# Tuning a nanobody against a response regulator

A helix-borne tryptophan is the most distinctive residue of this site on a response regulator from the Bacteroidota/Chlorobiota group. Nobody has measured binding here: the structures and outcomes all come from a structure prediction model.

Target: MNYEKKILLVDDDIDILEQNRILFESEGFEVAIAETSNDGYEKFLEFKPACAVIDLMMEEYDSGFVLAHKIKKHPMGKKIPVYIVTAVASQTGMQFESMTPEEQEWINADDVLNKPVVLEEIISRISDFYEKQTS

Starting nanobody: QVQLQESGGGLVQAGGSLRLSCAASGRTFRIIKVGWFRQAPGKEREFVAAIIVRVGLTNYADSVKGRFTISRDNAKNTVYLQMNSLKPEDTAVYYCAAIVLIGPNQIYAYWGQGTQVTVSS

In silico complex, binder last:
């Protein structure tokens, strides 16, 4: 583990944000929250998180992809895991939960995950991301 | 269901240009993002370029930056790949793929059939 426990949560549902904030704080994370893509990007610059979890649909149907794109284009953002979450990420045929490097490059996010957010799964993914950077 | 159809491939001499099109059709859907990929015989498929269609944000593989431009025409549900200064190593089957919103907060990825681009020296 070689990362600060700082996480950015972006979702237009304040109840979900507060539920997830409590969960991550119980595991020792400092949490920043935002309710829109624009506020999320401002928070990213200001808070400098070690990880971001972004809801797919907020003020627009593509808001999660737009925010993830902007974060991953930024030099700080290239170095952190960014996850997009949605109610259903896959249908018959294709899964997003274990993206190949090719898929990650065109999607500009490290994974697309199903709601609800599972705390242990996110922590495991963050740890795996940072371990790959040190190998 | 959504279907993607690539077109615009062909044979061109090195230094030339081609424009590929990716047209989307099908039942109720919203396209979020379109990507172009390519695969030469015996090689793994590689990423070329992508665009978030509503806002026009783009990203490119390093090997094509400055030579290829991705763009969209949302009225036609079509994405284009303008390929300039083509090289023999650009020879491949080119595929488009789309991330599409199908139902309430449901996304799915669709792939086209591919179009051949051949660049002669």

Numbering is sequential along each chain, without an antibody scheme. The tryptophan is target Trp106. Each step mutates the parent sequence, meaning the best nanobody so far, and mutations carry forward only where stated.

## Step 1: L101G/Q106E

In CDR3, Leu101 rests against target Met57 and Tyr61, and Gln106 against target Val88. Predicted affinity is far lower, and the model cannot place the variant reliably. Losing a hydrophobic side chain and loosening the loop could explain this, though the new charge may contribute.

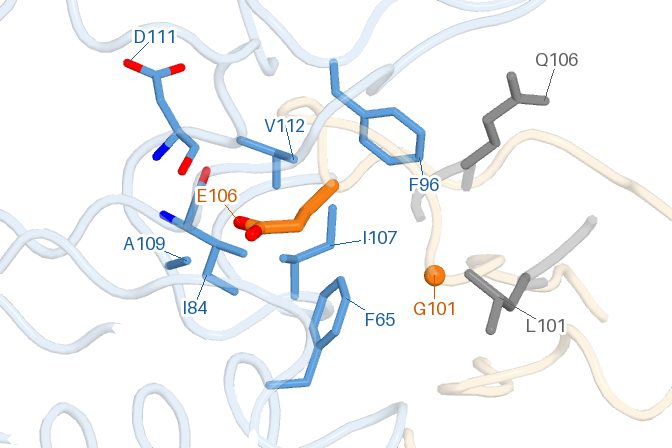
L101G/Q106E overlaid on the parent pose, with old side chains gray, new ones orange, and target residues including Phe65 and Phe96 blue. These views use one predicted model apiece and draw its polar contacts as dashes; the discussion ignores those that don't recur across predictions.

## Step 2: R54H/N105Q

Arg54 in CDR2 forms a salt bridge with target Asp62, while Asn105 in CDR3 hydrogen-bonds to target Thr86 and Val88. The calculation disfavors the pair. His54 offers only a hydrogen bond to the aspartate, plausibly a poorer match for this acidic patch. Gln105 trades the Val88 bond for one to target Ala87.

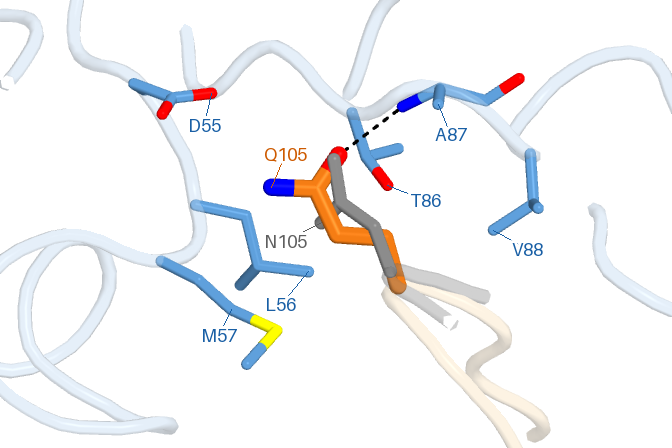
N105Q beside target Thr86, Ala87 and Val88.

## Step 3: N105Q/Q106V

Asn105 bonds to the target's Thr86 loop, where Gln106 touches target Val88. These mutations are expected to enhance affinity, and both enter the parent sequence. Gln105 hydrogen-bonds to target Asp55, Thr86 and Ala87, while Val106 makes little contact. Valine's branching may help shape CDR3, but its effect is not isolated.

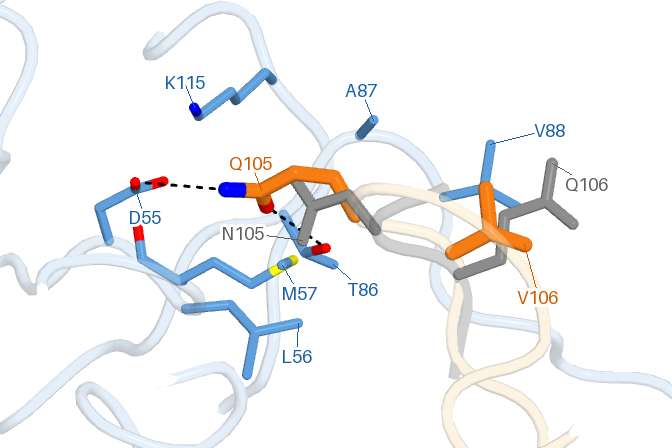
N105Q/Q106V near target Asp55, Thr86 and Val88.

## Step 4: N59M/Y108E

In this parent, CDR2's Asn59 only grazes the target, and CDR3's Tyr108 leans on target Thr92. Predicted affinity is about the same, so the parent stays. Met59 settles against target Glu105, Trp106 and Asn108, while Glu108 scarcely reaches the surface. A gain and a loss may cancel, or neither may matter much.

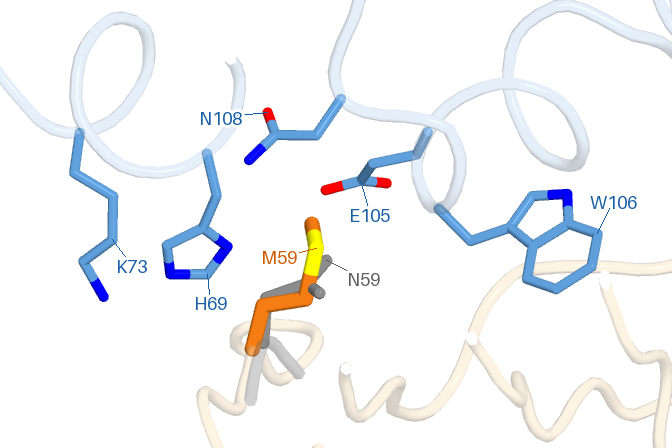
N59M facing target Glu105, Trp106 and Asn108.

## Step 5: Q105N/Y108E

Gln105 bonds to target Asp55 and Thr86, and Tyr108 touches target Thr92. The calculation shows no real preference. Asn105 lacks the Asp55 bond but keeps Thr86 and adds a backbone bond to target Val88, suggesting that either amide suits this loop.

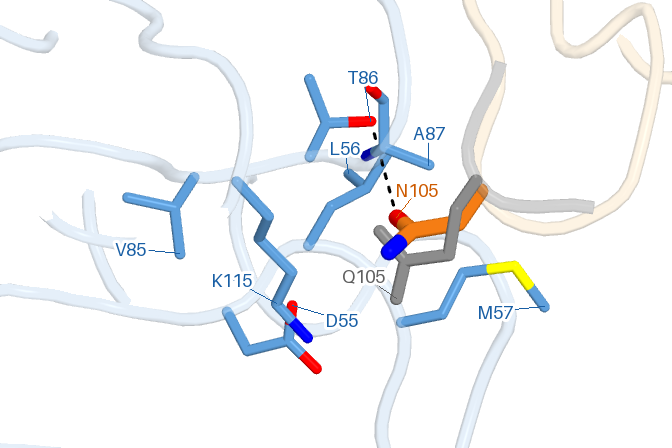
Q105N alongside target Asp55, Thr86 and Ala87.

## Step 6: G35A/A97L

Gly35 in CDR1 brushes target Trp106, and Ala97 in CDR3 sits against it. Enlarging both is expected to reduce affinity greatly. Both new side chains touch the tryptophan, but contacts with target Tyr61, Glu105 and Asp55 disappear elsewhere. The added bulk probably displaces the nanobody.

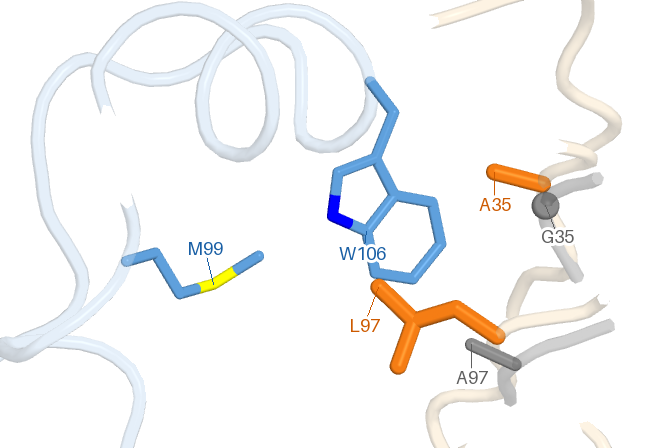
G35A/A97L with target Met99 and Trp106.

## Step 7: Q105S/V106E

Gln105 bonds to target Asp55, Thr86 and Ala87, whereas Val106 just skims that threonine. Predicted affinity is lower. Ser105 loses those bonds, Glu106 finds no lasting partner, and binder Ile107 shifts from target Phe65 and Thr86 to Leu56. Either mutation might be reseating CDR3.

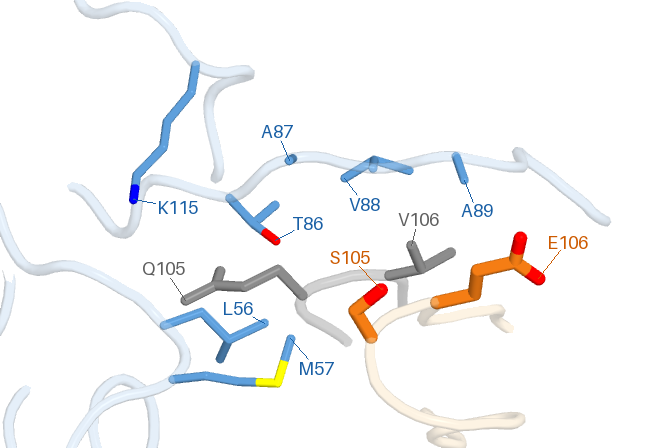
Q105S/V106E near target Met57, Thr86 and Ala87.

## Step 8: A98P/V106N

These CDR3 residues make only glancing contact, Ala98 with target Trp106 and Val106 with target Thr86. The variant is disfavored by the calculation. Neither replacement engages the target steadily, and Gln105 lets go of target Asp55 and Met57, which suggests an altered loop shape.

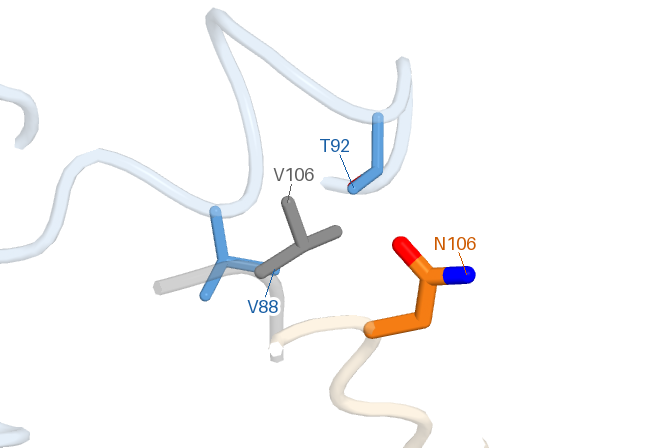
V106N with target Val88 and Thr92.

## Step 9: K33R/V53I

Lys33 in CDR1 bonds to the backbone of target Trp106, while Val53 in CDR2 has no stable contact. The changes are expected to reduce affinity. Arg33 adds bonds to target Ile107 and Asn108, yet binder Ile31 and Ile52 lose target Tyr61 and Phe65, respectively. Accommodating larger residues may cost more than the new bonds return.

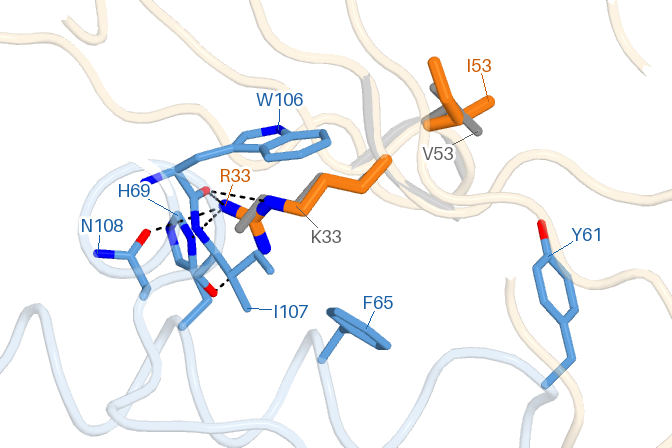
K33R/V53I near target Phe65, Trp106 and Asn108.

## Step 10: L101P/Q105R

Leu101 covers target Met57 and Tyr61, and Gln105 bonds to target Asp55 and Thr86. Predicted affinity drops sharply. Arg105 forms salt bridges with target Asp12 and Asp55 but approaches the target's positive Lys115, while Pro101 loses the tyrosine. Together with step 1, this suggests that Leu101 matters, although neither step changes it alone.

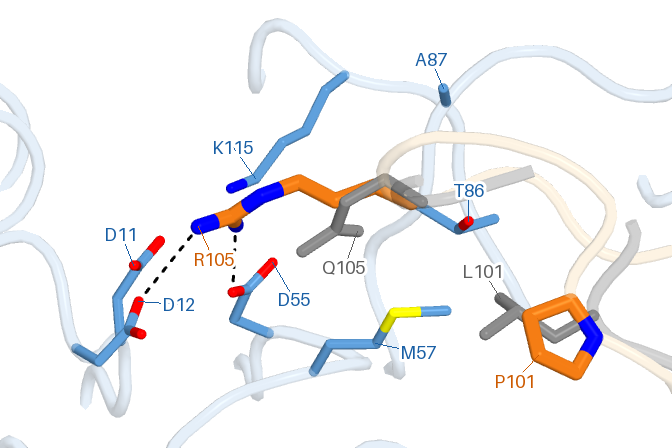
L101P/Q105R among target Asp12, Asp55, Met57 and Lys115.

## Step 11: I52V/T58G

In CDR2, Ile52 lies against target Phe65, Val66 and His69, and Thr58 lightly touches target His69 and Lys73. The calculation disfavors trimming them. Val52 retains only the histidine contact. Reduced hydrophobic coverage is a likely cause, perhaps compounded by glycine's flexibility.

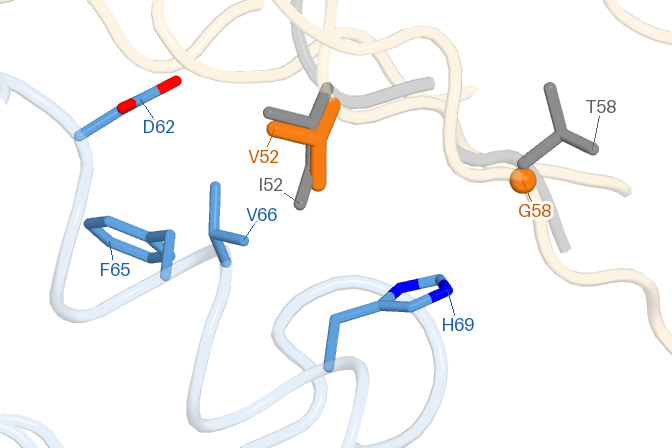
I52V/T58G facing target Phe65, Val66 and His69.

## Step 12: I32S/A97Y

Ile32 in CDR1 spans target Tyr61 and Phe65, and Ala97 meets target Trp106. Predicted affinity comes out lower. Ser32 gives up the phenylalanine, Tyr97 still touches the tryptophan, and Gln105 loses its bonds to target Asp55 and Thr86. Both lost packing and crowding are plausible reasons.

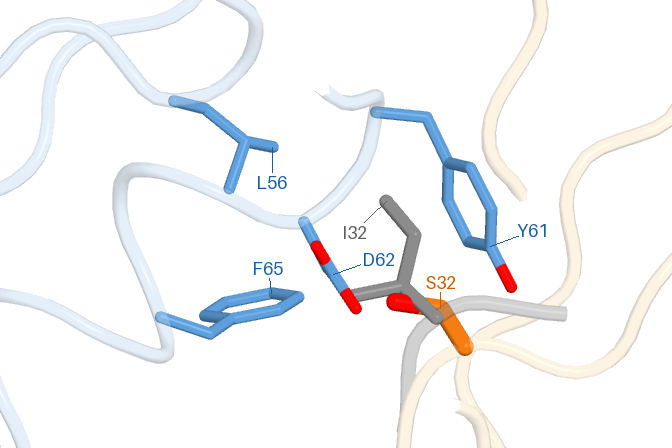
I32S beside target Tyr61 and Phe65.

## Step 13: K33H/Q105D

Lys33 reaches the backbone of target Trp106, and Gln105 bonds to target Asp55, Thr86 and Ala87. The calculation favors this variant, which becomes the parent sequence.

His33 contacts target Phe65 and Trp106, hydrogen-bonding to the latter. Framework Arg45 gains a salt bridge with target Glu102, and Asn59 a bond to target Lys73. Asp105 hardly engages, so a better fit around the aromatic rings may outweigh the lost CDR3 bonds.

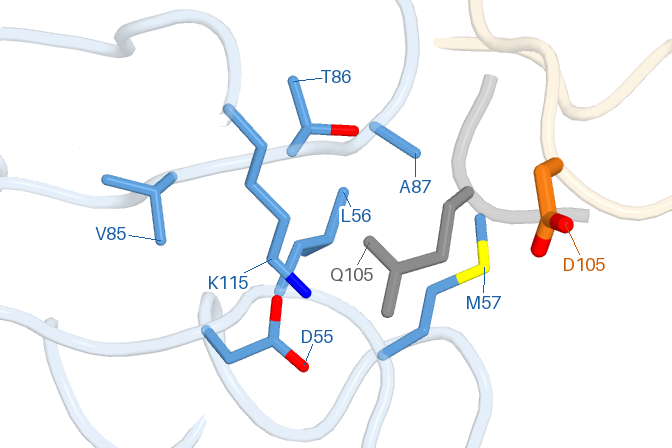
Q105D near target Asp55, Met57 and Ala87.

## Step 14: P104K/Y108G

In CDR3, Pro104 grazes target Met57, and Tyr108 now touches and hydrogen-bonds to target Ser90. Predicted affinity is higher, and both mutations carry forward. Neither new residue holds a steady contact, so local contacts do not explain the gain. It may be indirect: binder Val34 gains a backbone bond to target Trp106, and Arg54 a salt bridge with target Glu60.

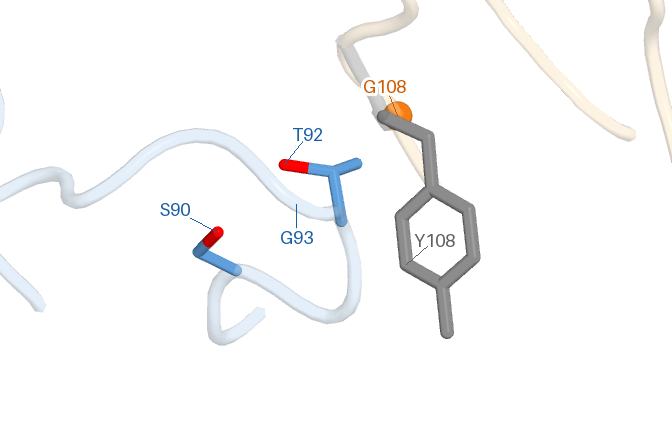
Y108G with target Ser90, Thr92 and Gly93.

## Step 15: F29D/H33I

Phe29 in CDR1 has no consistent partner, while His33 contacts target Phe65 and Trp106. This pair is expected to reduce affinity. Asp29 only brushes target Tyr61. Ile33 keeps the phenylalanine but loses the tryptophan, as does Val34's backbone, suggesting that hydrophobicity alone cannot replace histidine's hydrogen-bonding ring.

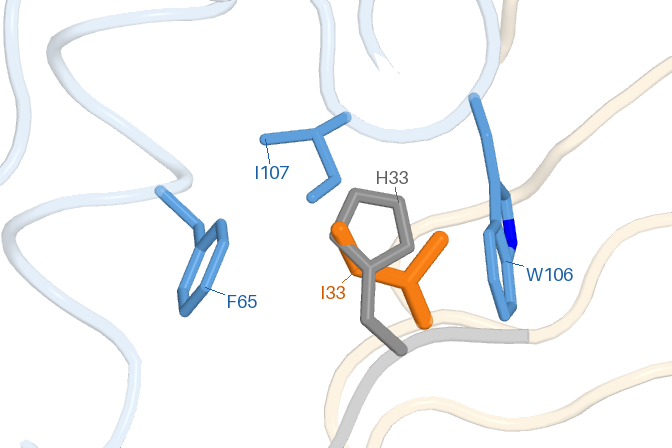
H33I beside target Phe65, Trp106 and Ile107.

## Step 16: L57H/N59I

Leu57 in CDR2 rests on target His69, and Asn59 bonds to target Lys73 and the Glu105 backbone. Predicted affinity falls. His57 preserves its contact, whereas Ile59 touches target His69 and Asn108 without hydrogen bonding. Lost polar contacts, including Arg54's bridge to target Glu60, are the likely cost.

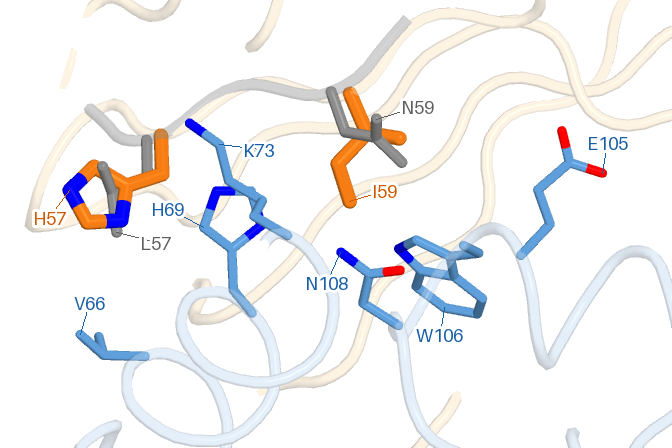
L57H/N59I facing target His69, Lys73 and Glu105.

## Step 17: V34W/I99Q

Val34 in CDR1 bonds through its backbone to target Trp106, and Ile99 in CDR3 nestles among target Phe65, Phe96, Trp106 and Ile107. The calculation strongly disfavors the change. Trp34 keeps the backbone bond, but Gln99 loses target Phe96 and Ile107, and His33's contacts erode. A polar amide probably suits this hydrophobic cluster poorly, and the bulky Trp34 may add strain.

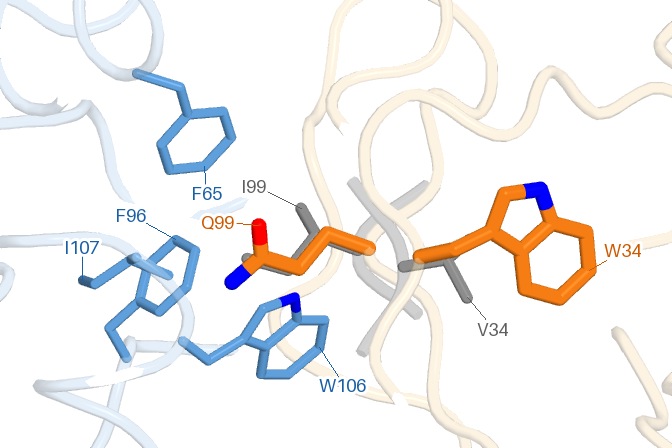
V34W/I99Q among target Phe65, Phe96, Trp106 and Ile107.

## The resulting design

The best design comes from step 14. It differs from the start by K33H/P104K/N105D/Q106V/Y108G, and its predicted affinity is far higher.

Final nanobody: QVQLQESGGGLVQAGGSLRLSCAASGRTFRIIHVGWFRQAPGKEREFVAAIIVRVGLTNYADSVKGRFTISRDNAKNTVYLQMNSLKPEDTAVYYCAAIVLIGKDVIGAYWGQGTQVTVSS

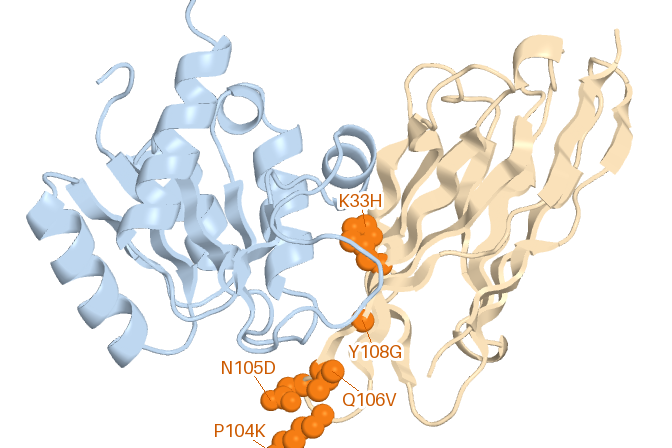
The final complex, with the target pale blue, the binder pale orange and changed side chains as orange spheres.

## What this target wants

Since mutations come in pairs, preferences at single positions are inferences. The predictions favor hydrophobic coverage of target Tyr61, Phe65, Phe96 and Trp106, supplied by binder Ile32, Ile52, Ile99 and Leu101. Around the tryptophan, which framework Phe37 and Phe47 also touch, they favor histidine at binder position 33 and small residues at 35 and 97.

At the polar edge, they favor binder Arg54 opposite target Glu60 and Asp62, and a hydrogen-bonding Asn59 near target Lys73. Binder positions 104 to 106 and 108 appear to need little direct contact, although substitutions there may still shift the fit.

The calculations argue against shrinking the hydrophobic residues or making them polar, crowding target Trp106, and putting proline at binder position 98 or 101. Extra hydrogen bonds or salt bridges are not expected to help if that central packing suffers.